# Reading a nanobody interface, mutation by mutation

The starting design is a 118-residue nanobody that sits against a largely helical patch of its target, a non-ribosomal peptide synthetase from Rathayibacter tritici (possibly a single domain of it).

Target sequence: MRSSIDSVTTNLDMVAAAFARELSCDEVPVDVSFFDLGGDSMSAMRTMRHLGELVGRRLPTRLLFENQTARELATALRT

Starting nanobody: QVQLVESGGGLVQAGGSLRLSCAASRSIAGIEVMGWYRQAPGKQRELVADILKNGATEYADSVKGRFTIARDNAKNTAYLQMNSLKPEDTAVYYCNALRLGRRLVQLWGQGTQVTVSS

Modelled complex:
Amino acid sequence: MRSSIDSVTTNLDMVAAAFARELSCDEVPVDVSFFDLGGDSMSAMRTMRHLGELVGRRLPTRLLFENQTARELATALRT
Amino acid sequence: QVQLVESGGGLVQAGGSLRLSCAASRSIAGIEVMGWYRQAPGKQRELVADILKNGATEYADSVKGRFTIARDNAKNTAYLQMNSLKPEDTAVYYCNALRLGRRLVQLWGQGTQVTVSS
């Protein structure tokens, strides 16, 4: 059995999956704001905690407010 | 144009305490995150602490247990209580706020100097 982490190949796929998980949606349009998809401050915090676990480092929650779409956030995680 | 107004910086002996305050220059809605960055000479600006509108807090590892951030949502004001100060805490401290609306608006304070003598 392989975890979903082993199958993640790009930051965008990983971020979109995290948004989908936290917002309980089947499809995440990658250019729509997390907050337009129904996110709030609490779900933002949980999403960044989850992503931090996946990338192996702590990610501040403000990063999602600064980079609100999956595409934007995936780009920000490269730096 | 809204500005953040900082106060409370100064010179303090190692082991001492300071309390920084940061308030918006006028009432505005939609401030989701307030926080503090610091920048020592020759160093990159680093995030020190954030507080979300819901009261949740996040701290840099280097200040956990010594610094406490608090927020008064009605006044759009944040406070940073800095205890057990060390010389390595010496920096210019900048208040920052993120306002969520049709687009993100980032607000910065002018900075206040904190100097911790050994």

Numbering is sequential along each chain and follows no antibody scheme. Every structure and outcome here is computed, with nothing measured in a laboratory.

Binder Y37, D50, N96 and L98 surround target R62. In the binder's CDR1, E32 and V33 rest on target F65, while CDR2 lies along target M42, M45 and T61. CDR3 also reaches target F35 and E66. Each trial mutates the best design so far, called the reference, and is compared with it.

## Trial 1

What is the expected effect of A56F on binding?

Result: It is expected to diminish binding. Binder A56, in CDR2, lies against target M45, and with phenylalanine there the nanobody has no reliable placement. The ring may be too large for a space that suits a methyl group.

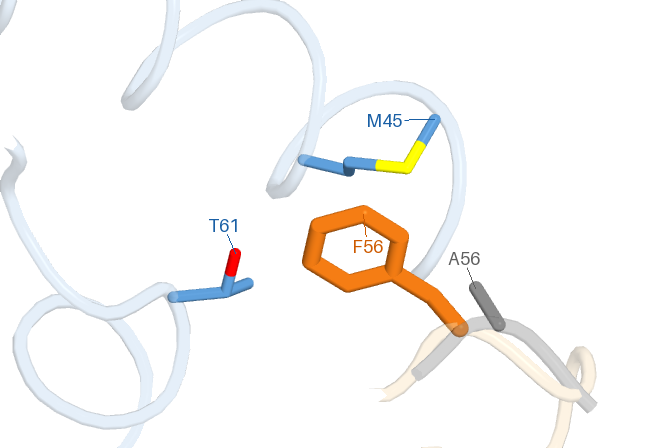
A56F near target M45 and T61, with the old side chain gray, the new one orange and target residues blue. Here and below, any dashes link polar atoms that lie close in one sampled model; some don't hold up in repeat predictions, and the text doesn't count them.

## Trial 2

Does L52Y/E58D compromise recognition of the target?

Result: Yes, predicted recognition is severely compromised. Both CDR2 residues touch target T61, and binder E58 hydrogen-bonds to its backbone and side chain. The variant has no dependable pose. Aspartate may fall short or tyrosine may crowd the site, but the effects cannot be separated.

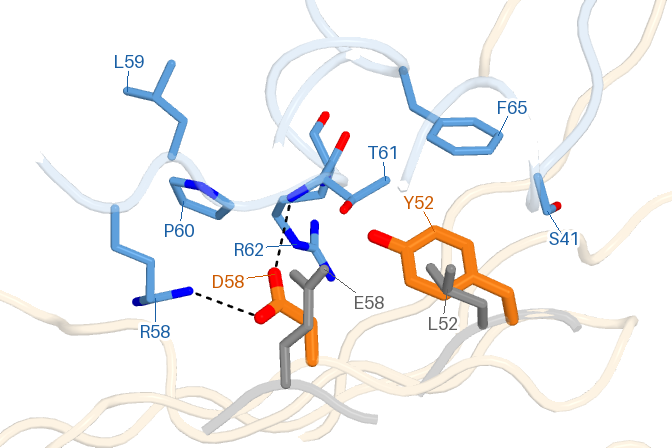
L52Y/E58D with nearby target residues, including S41, T61 and R62.

## Trial 3

How is E32D/L98M/L104F expected to bind relative to the reference?

Result: Binding is likely much impaired. Binder E32 hydrogen-bonds to target S41 and leans on target F65, while the CDR3 leucines L98 and L104 meet target R62 and E66, respectively. Each mutation preserves charge or hydrophobicity, yet the complex becomes uncertain, suggesting that shape matters too.

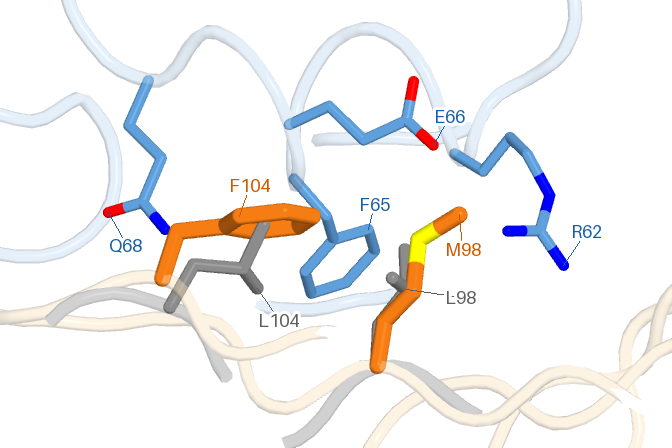
L98M/L104F overlaid on the earlier pose, near target R62, F65 and E66.

## Trial 4

What does E58L do to affinity for the target?

Result: Predicted affinity drops sharply. Leucine cannot reproduce the side-chain hydrogen bonds from binder E58 to target T61, and no convincing pose emerges. Because this CDR2 mutation comes alone, it points to a need for the polar end of glutamate.

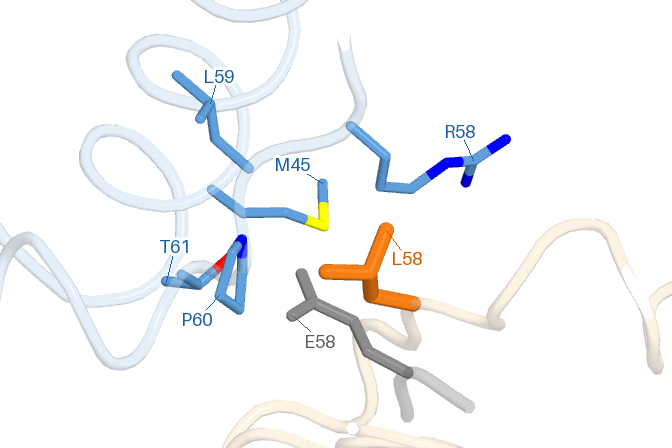
E58L beside target M45, P60 and T61.

## Trial 5

Should you worry that G35L might wreck binding?

Result: Yes, binding is predicted to worsen greatly. Binder G35, in CDR1, only grazes target R62, and the leucine variant cannot be placed with confidence. Glycine probably contributes by leaving room for the arginine.

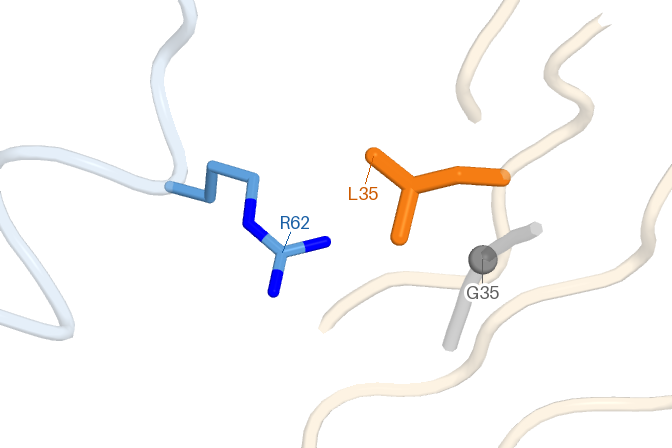
G35L next to target R62.

## Trial 6

What effect should A56K/Q106R have on binding?

Result: It is expected to diminish binding greatly. Binder A56 touches target M45, and Q106 in the binder's CDR3 skims target R62 and E66. The variant's position is unresolved. Lysine may fit poorly beside the methionine, or the new arginine may repel target R62.

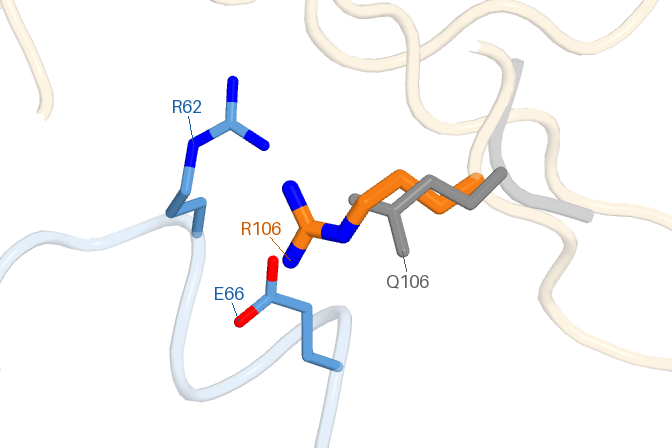
Q106R overlaid on the earlier pose, near target R62 and E66.

## Trial 7

Does N96F/L98Q/L104I compromise recognition?

Result: Yes, modelled recognition suffers badly. In the binder's CDR3, N96 hydrogen-bonds to target R62, L98 lies along that arginine, and L104 meets target E66. Phenylalanine cannot make that bond, glutamine makes a nonpolar contact polar, and isoleucine moves a branch point. No trustworthy pose remains, though no single mutation can be blamed.

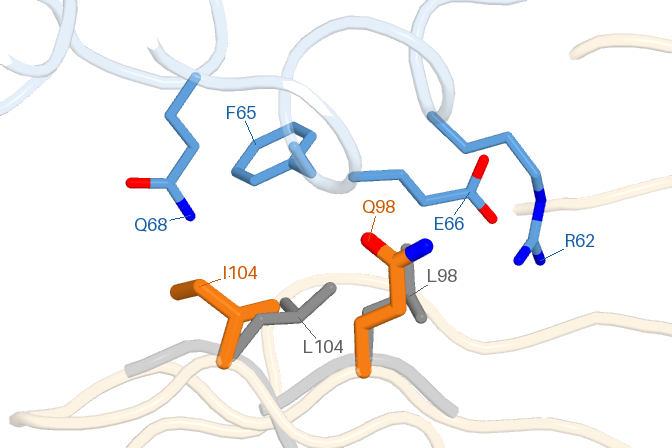
L98Q/L104I overlaid on the earlier pose, near target R62, F65 and E66.

## Trial 8

How should N54H compare with the reference?

Result: Predicted binding is likely improved. Binder N54, in CDR2, contacts target M42, whereas histidine contacts both M42 and the neighbouring target S41. The ring plausibly covers more surface while staying polar enough for a serine neighbour. N54H is carried forward.

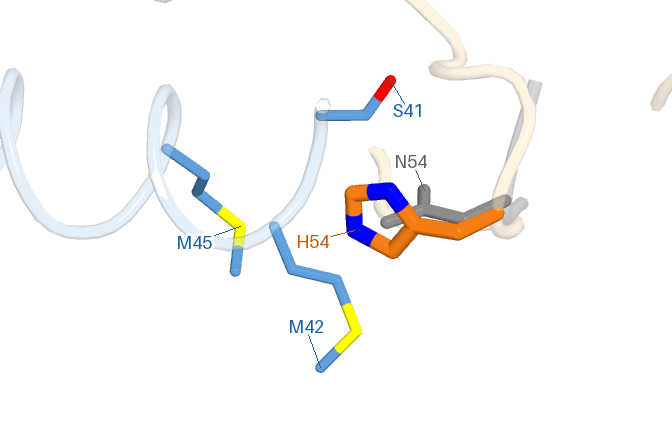
N54H beside target S41, M42 and M45.

## Trial 9

How does K53D/L100I affect affinity?

Result: Computed affinity decreases steeply. Binder K53, in CDR2, brushes target S41, while L100, in CDR3, rests on target F35 and F65. The variant finds no clear placement. Either the charge reversal or a poorer fit against the aromatic rings could be responsible.

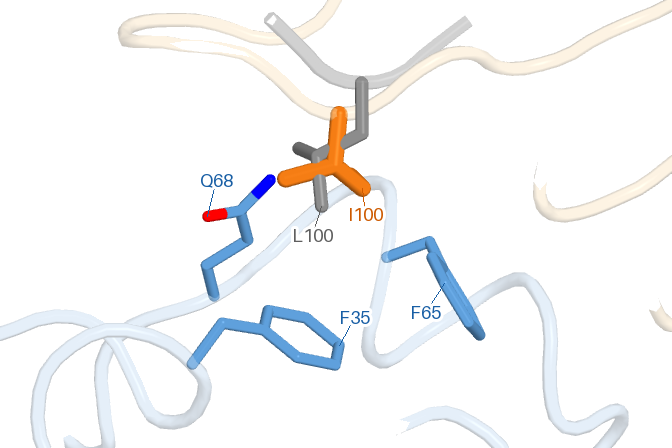
L100I near target F35, F65 and Q68.

## Trial 10

Is E58L a cause for worry with binder H54 now in place?

Result: Yes, binding is again predicted to be far worse. Binder E58 still hydrogen-bonds to target T61 in the reference, and leucine again leaves the pose uncertain. The histidine apparently cannot compensate for those bonds.

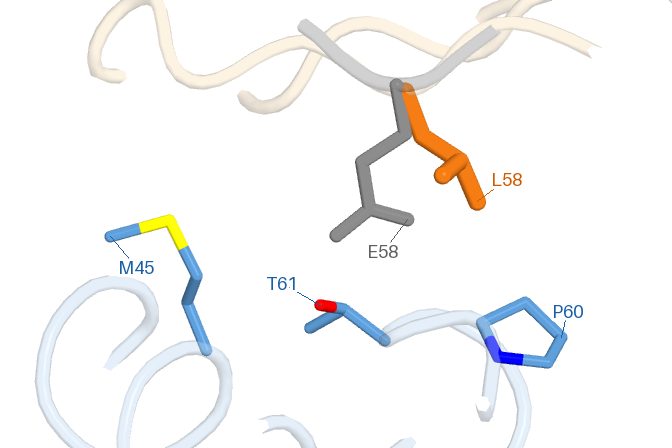
E58L overlaid on the earlier pose, near target M45, P60 and T61.

## Trial 11

What is the expected effect of A29S/L100M?

Result: It is expected to enhance binding greatly. Binder M100 keeps leucine's contacts with target F35 and F65 and also reaches target Q68. Elsewhere, binder V33 gains contact with target R62, and binder L47 with target P60.

A flexible, unbranched methionine may settle better against the rings. Binder position 29, in CDR1, makes no lasting contact as either residue, but an indirect contribution cannot be excluded. Both mutations join the reference.

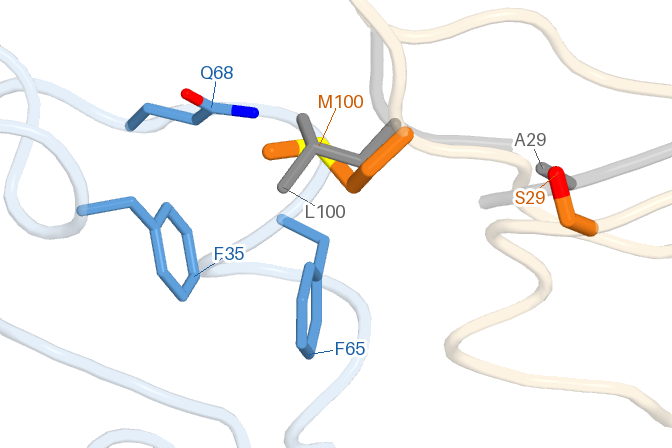
A29S/L100M with target F35, F65 and Q68.

## Trial 12

Does V105T compromise recognition of the target?

Result: No, predicted recognition is essentially unaffected. Neither valine nor the similarly shaped threonine makes consistent target contact at this CDR3 position, which probably explains the tolerance. The reference keeps V105.

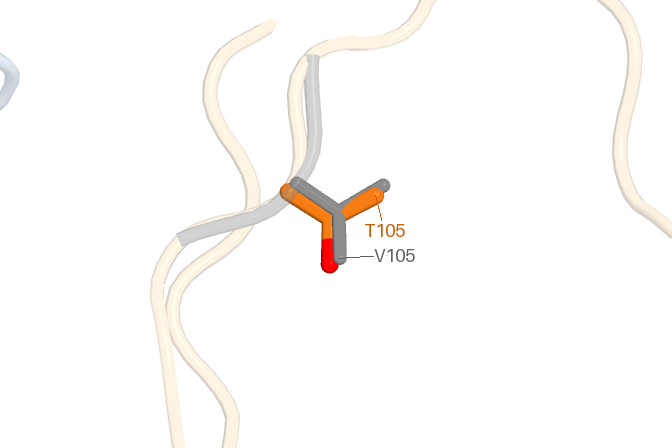
V105T, with no target residue close enough to draw.

## Trial 13

Where does V33I stand relative to the reference?

Result: Predicted binding is likely comparable. Both side chains lie against target R62 and F65 from CDR1. Isoleucine preserves the branched, nonpolar character, and its extra carbon seems to fit without adding much. The reference is unchanged.

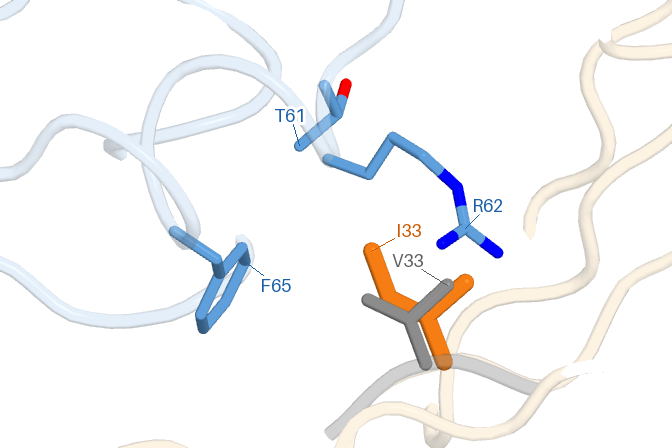
V33I beside target T61, R62 and F65.

## Trial 14

What happens to affinity with E32A/V33I?

Result: Predicted affinity falls sharply. Both CDR1 positions keep their partners, but binder L52 loses target T61, binder H54 loses the hydrogen bond it now makes to target S41, and binder M100 loses target Q68. Since V33I alone is neutral, suspicion falls on E32A, which may alter how the whole nanobody sits.

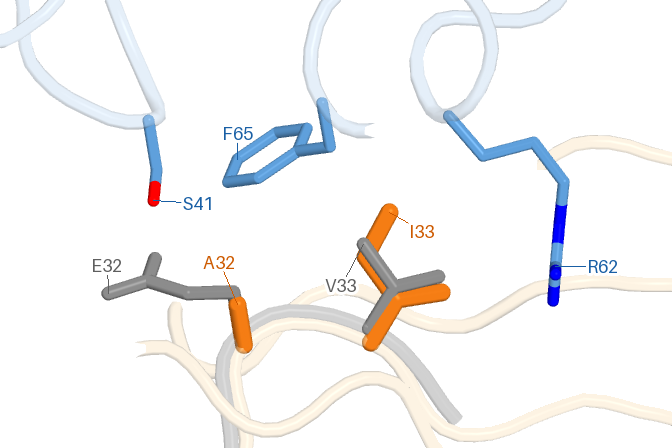
E32A/V33I near target S41, R62 and F65.

## Trial 15

Should you fear for binding with E58I/L98H?

Result: Yes, binding is predicted to worsen severely, with no credible pose. Isoleucine lacks the group through which binder E58 bonds to target T61, and histidine replaces a leucine lying along target R62. The outcome agrees with E58L, although L98H may share the blame.

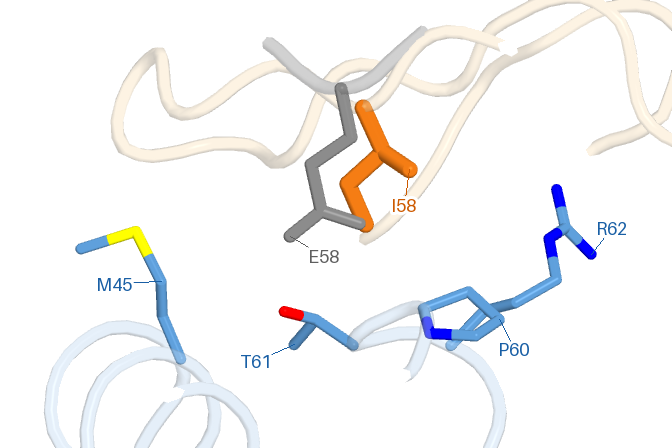
E58I overlaid on the earlier pose, near target P60, T61 and R62.

## Trial 16

What should E32D do to binding?

Result: It is expected to diminish binding greatly. Glutamate and aspartate both touch target F65, so the contacts do not explain the loss. Together with the alanine variant, this suggests that binder position 32 needs glutamate's length and that charge alone is insufficient.

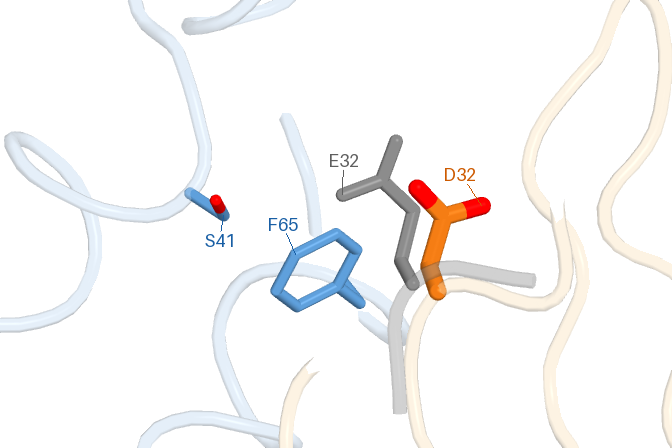
E32D beside target S41 and F65.

## Trial 17

Does V33I/H54N/Q106E compromise recognition?

Result: No, modelled recognition is about the same. Binder I33 keeps target R62 and F65. Binder N54 gives up histidine's hydrogen bond to target S41 and only skims that area, while binder E106 trades a hydrogen bond to target E66 for a close approach of like charges.

Binder A56 gains target M45, but binder L52 and M100 lose target T61 and Q68, respectively. The contacts do not show why these losses cost so little. The reference stays.

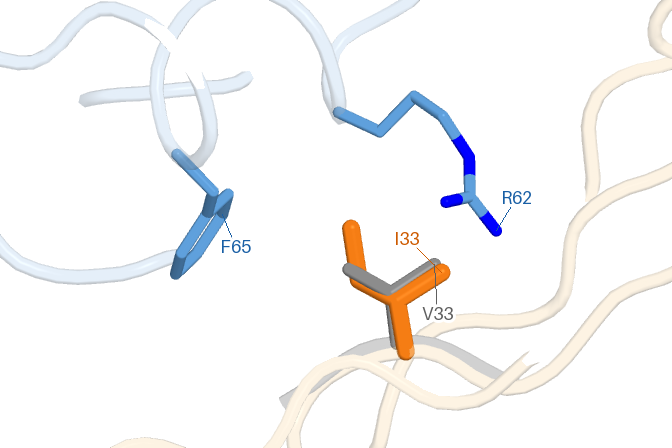
V33I near target R62 and F65.

## Trial 18

How is V33I/K53I/Q106E expected to fare against the reference?

Result: Predicted binding is likely improved. Binder I33 retains target R62 and F65, I53 grazes target S41 as lysine does, and E106 again exchanges its hydrogen bond for a like-charge pairing with target E66. Binder Y59 gains a backbone hydrogen bond to target R58.

This variant differs from that of trial 17 both in carrying I53 and in keeping H54, so no single mutation earns the credit. All three are carried forward.

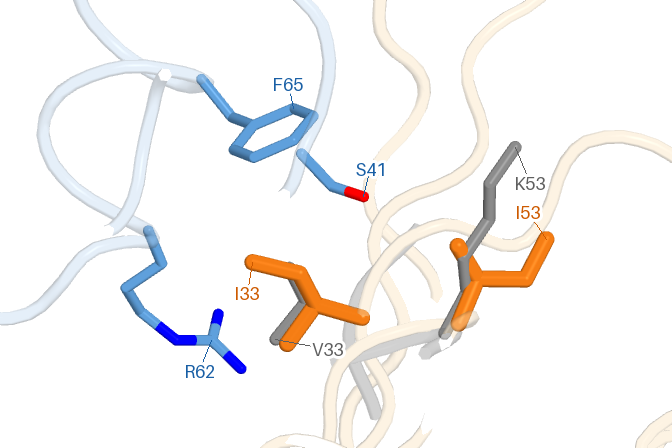
V33I/K53I with target S41, R62 and F65.

## Trial 19

How does I33Q change affinity for the target?

Result: Computed affinity decreases greatly. Binder I33 nestles against target R62 and F65, and glutamine leaves the complex poorly defined. With valine and isoleucine both tolerated, this spot appears to need a compact, nonpolar side chain.

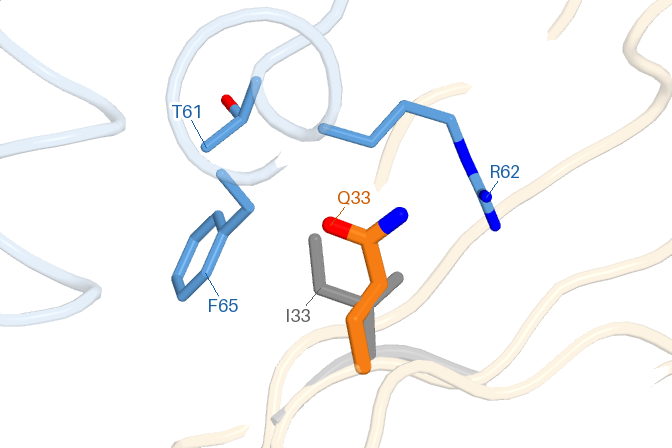
I33Q overlaid on the earlier pose, near target T61, R62 and F65.

## What this target wants from a binder

The best design comes from trial 18. It carries A29S/V33I/K53I/N54H/L100M/Q106E, has a confidently modelled interface and is predicted to bind far better than the start.

Final nanobody: QVQLVESGGGLVQAGGSLRLSCAASRSISGIEIMGWYRQAPGKQRELVADILIHGATEYADSVKGRFTIARDNAKNTAYLQMNSLKPEDTAVYYCNALRMGRRLVELWGQGTQVTVSS

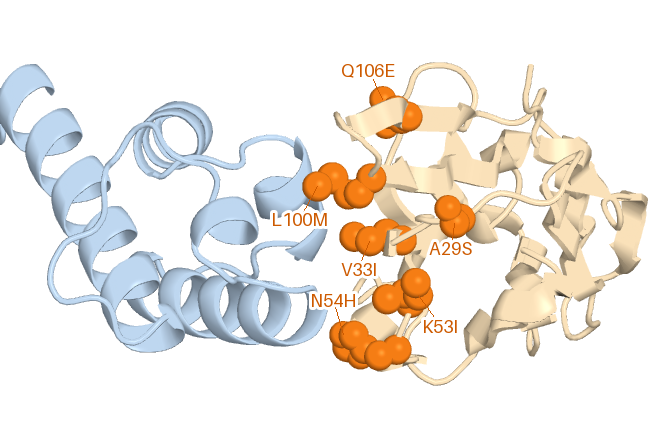
The whole final complex, with the target pale blue, the binder pale orange and side chains that differ from the start as orange spheres.

The predictions favor a pocket around target R62, with a salt bridge from binder D50, hydrogen bonds from Y37 and N96, and nonpolar walls from L47, L98 and valine or isoleucine at 33. Binder G35 appears to leave the necessary room. Several of these roles rest on contacts alone, since Y37, L47 and D50 are never mutated.

They also favor glutamate at binder position 58, bonded to target T61, and at binder position 32, against target F65. Histidine at binder 54 suits target S41 and M42, and a small residue at binder 56 suits target M45. Binder M100, tested only together with S29, spans target F35, F65 and Q68. Binder I53 and E106 belong to a favorable combination, but their separate value is unknown.

In the binder, the predictions argue against a hydrophobic residue at 58, a shorter one at 32, glutamine at 33, and bulk at 35 or 56.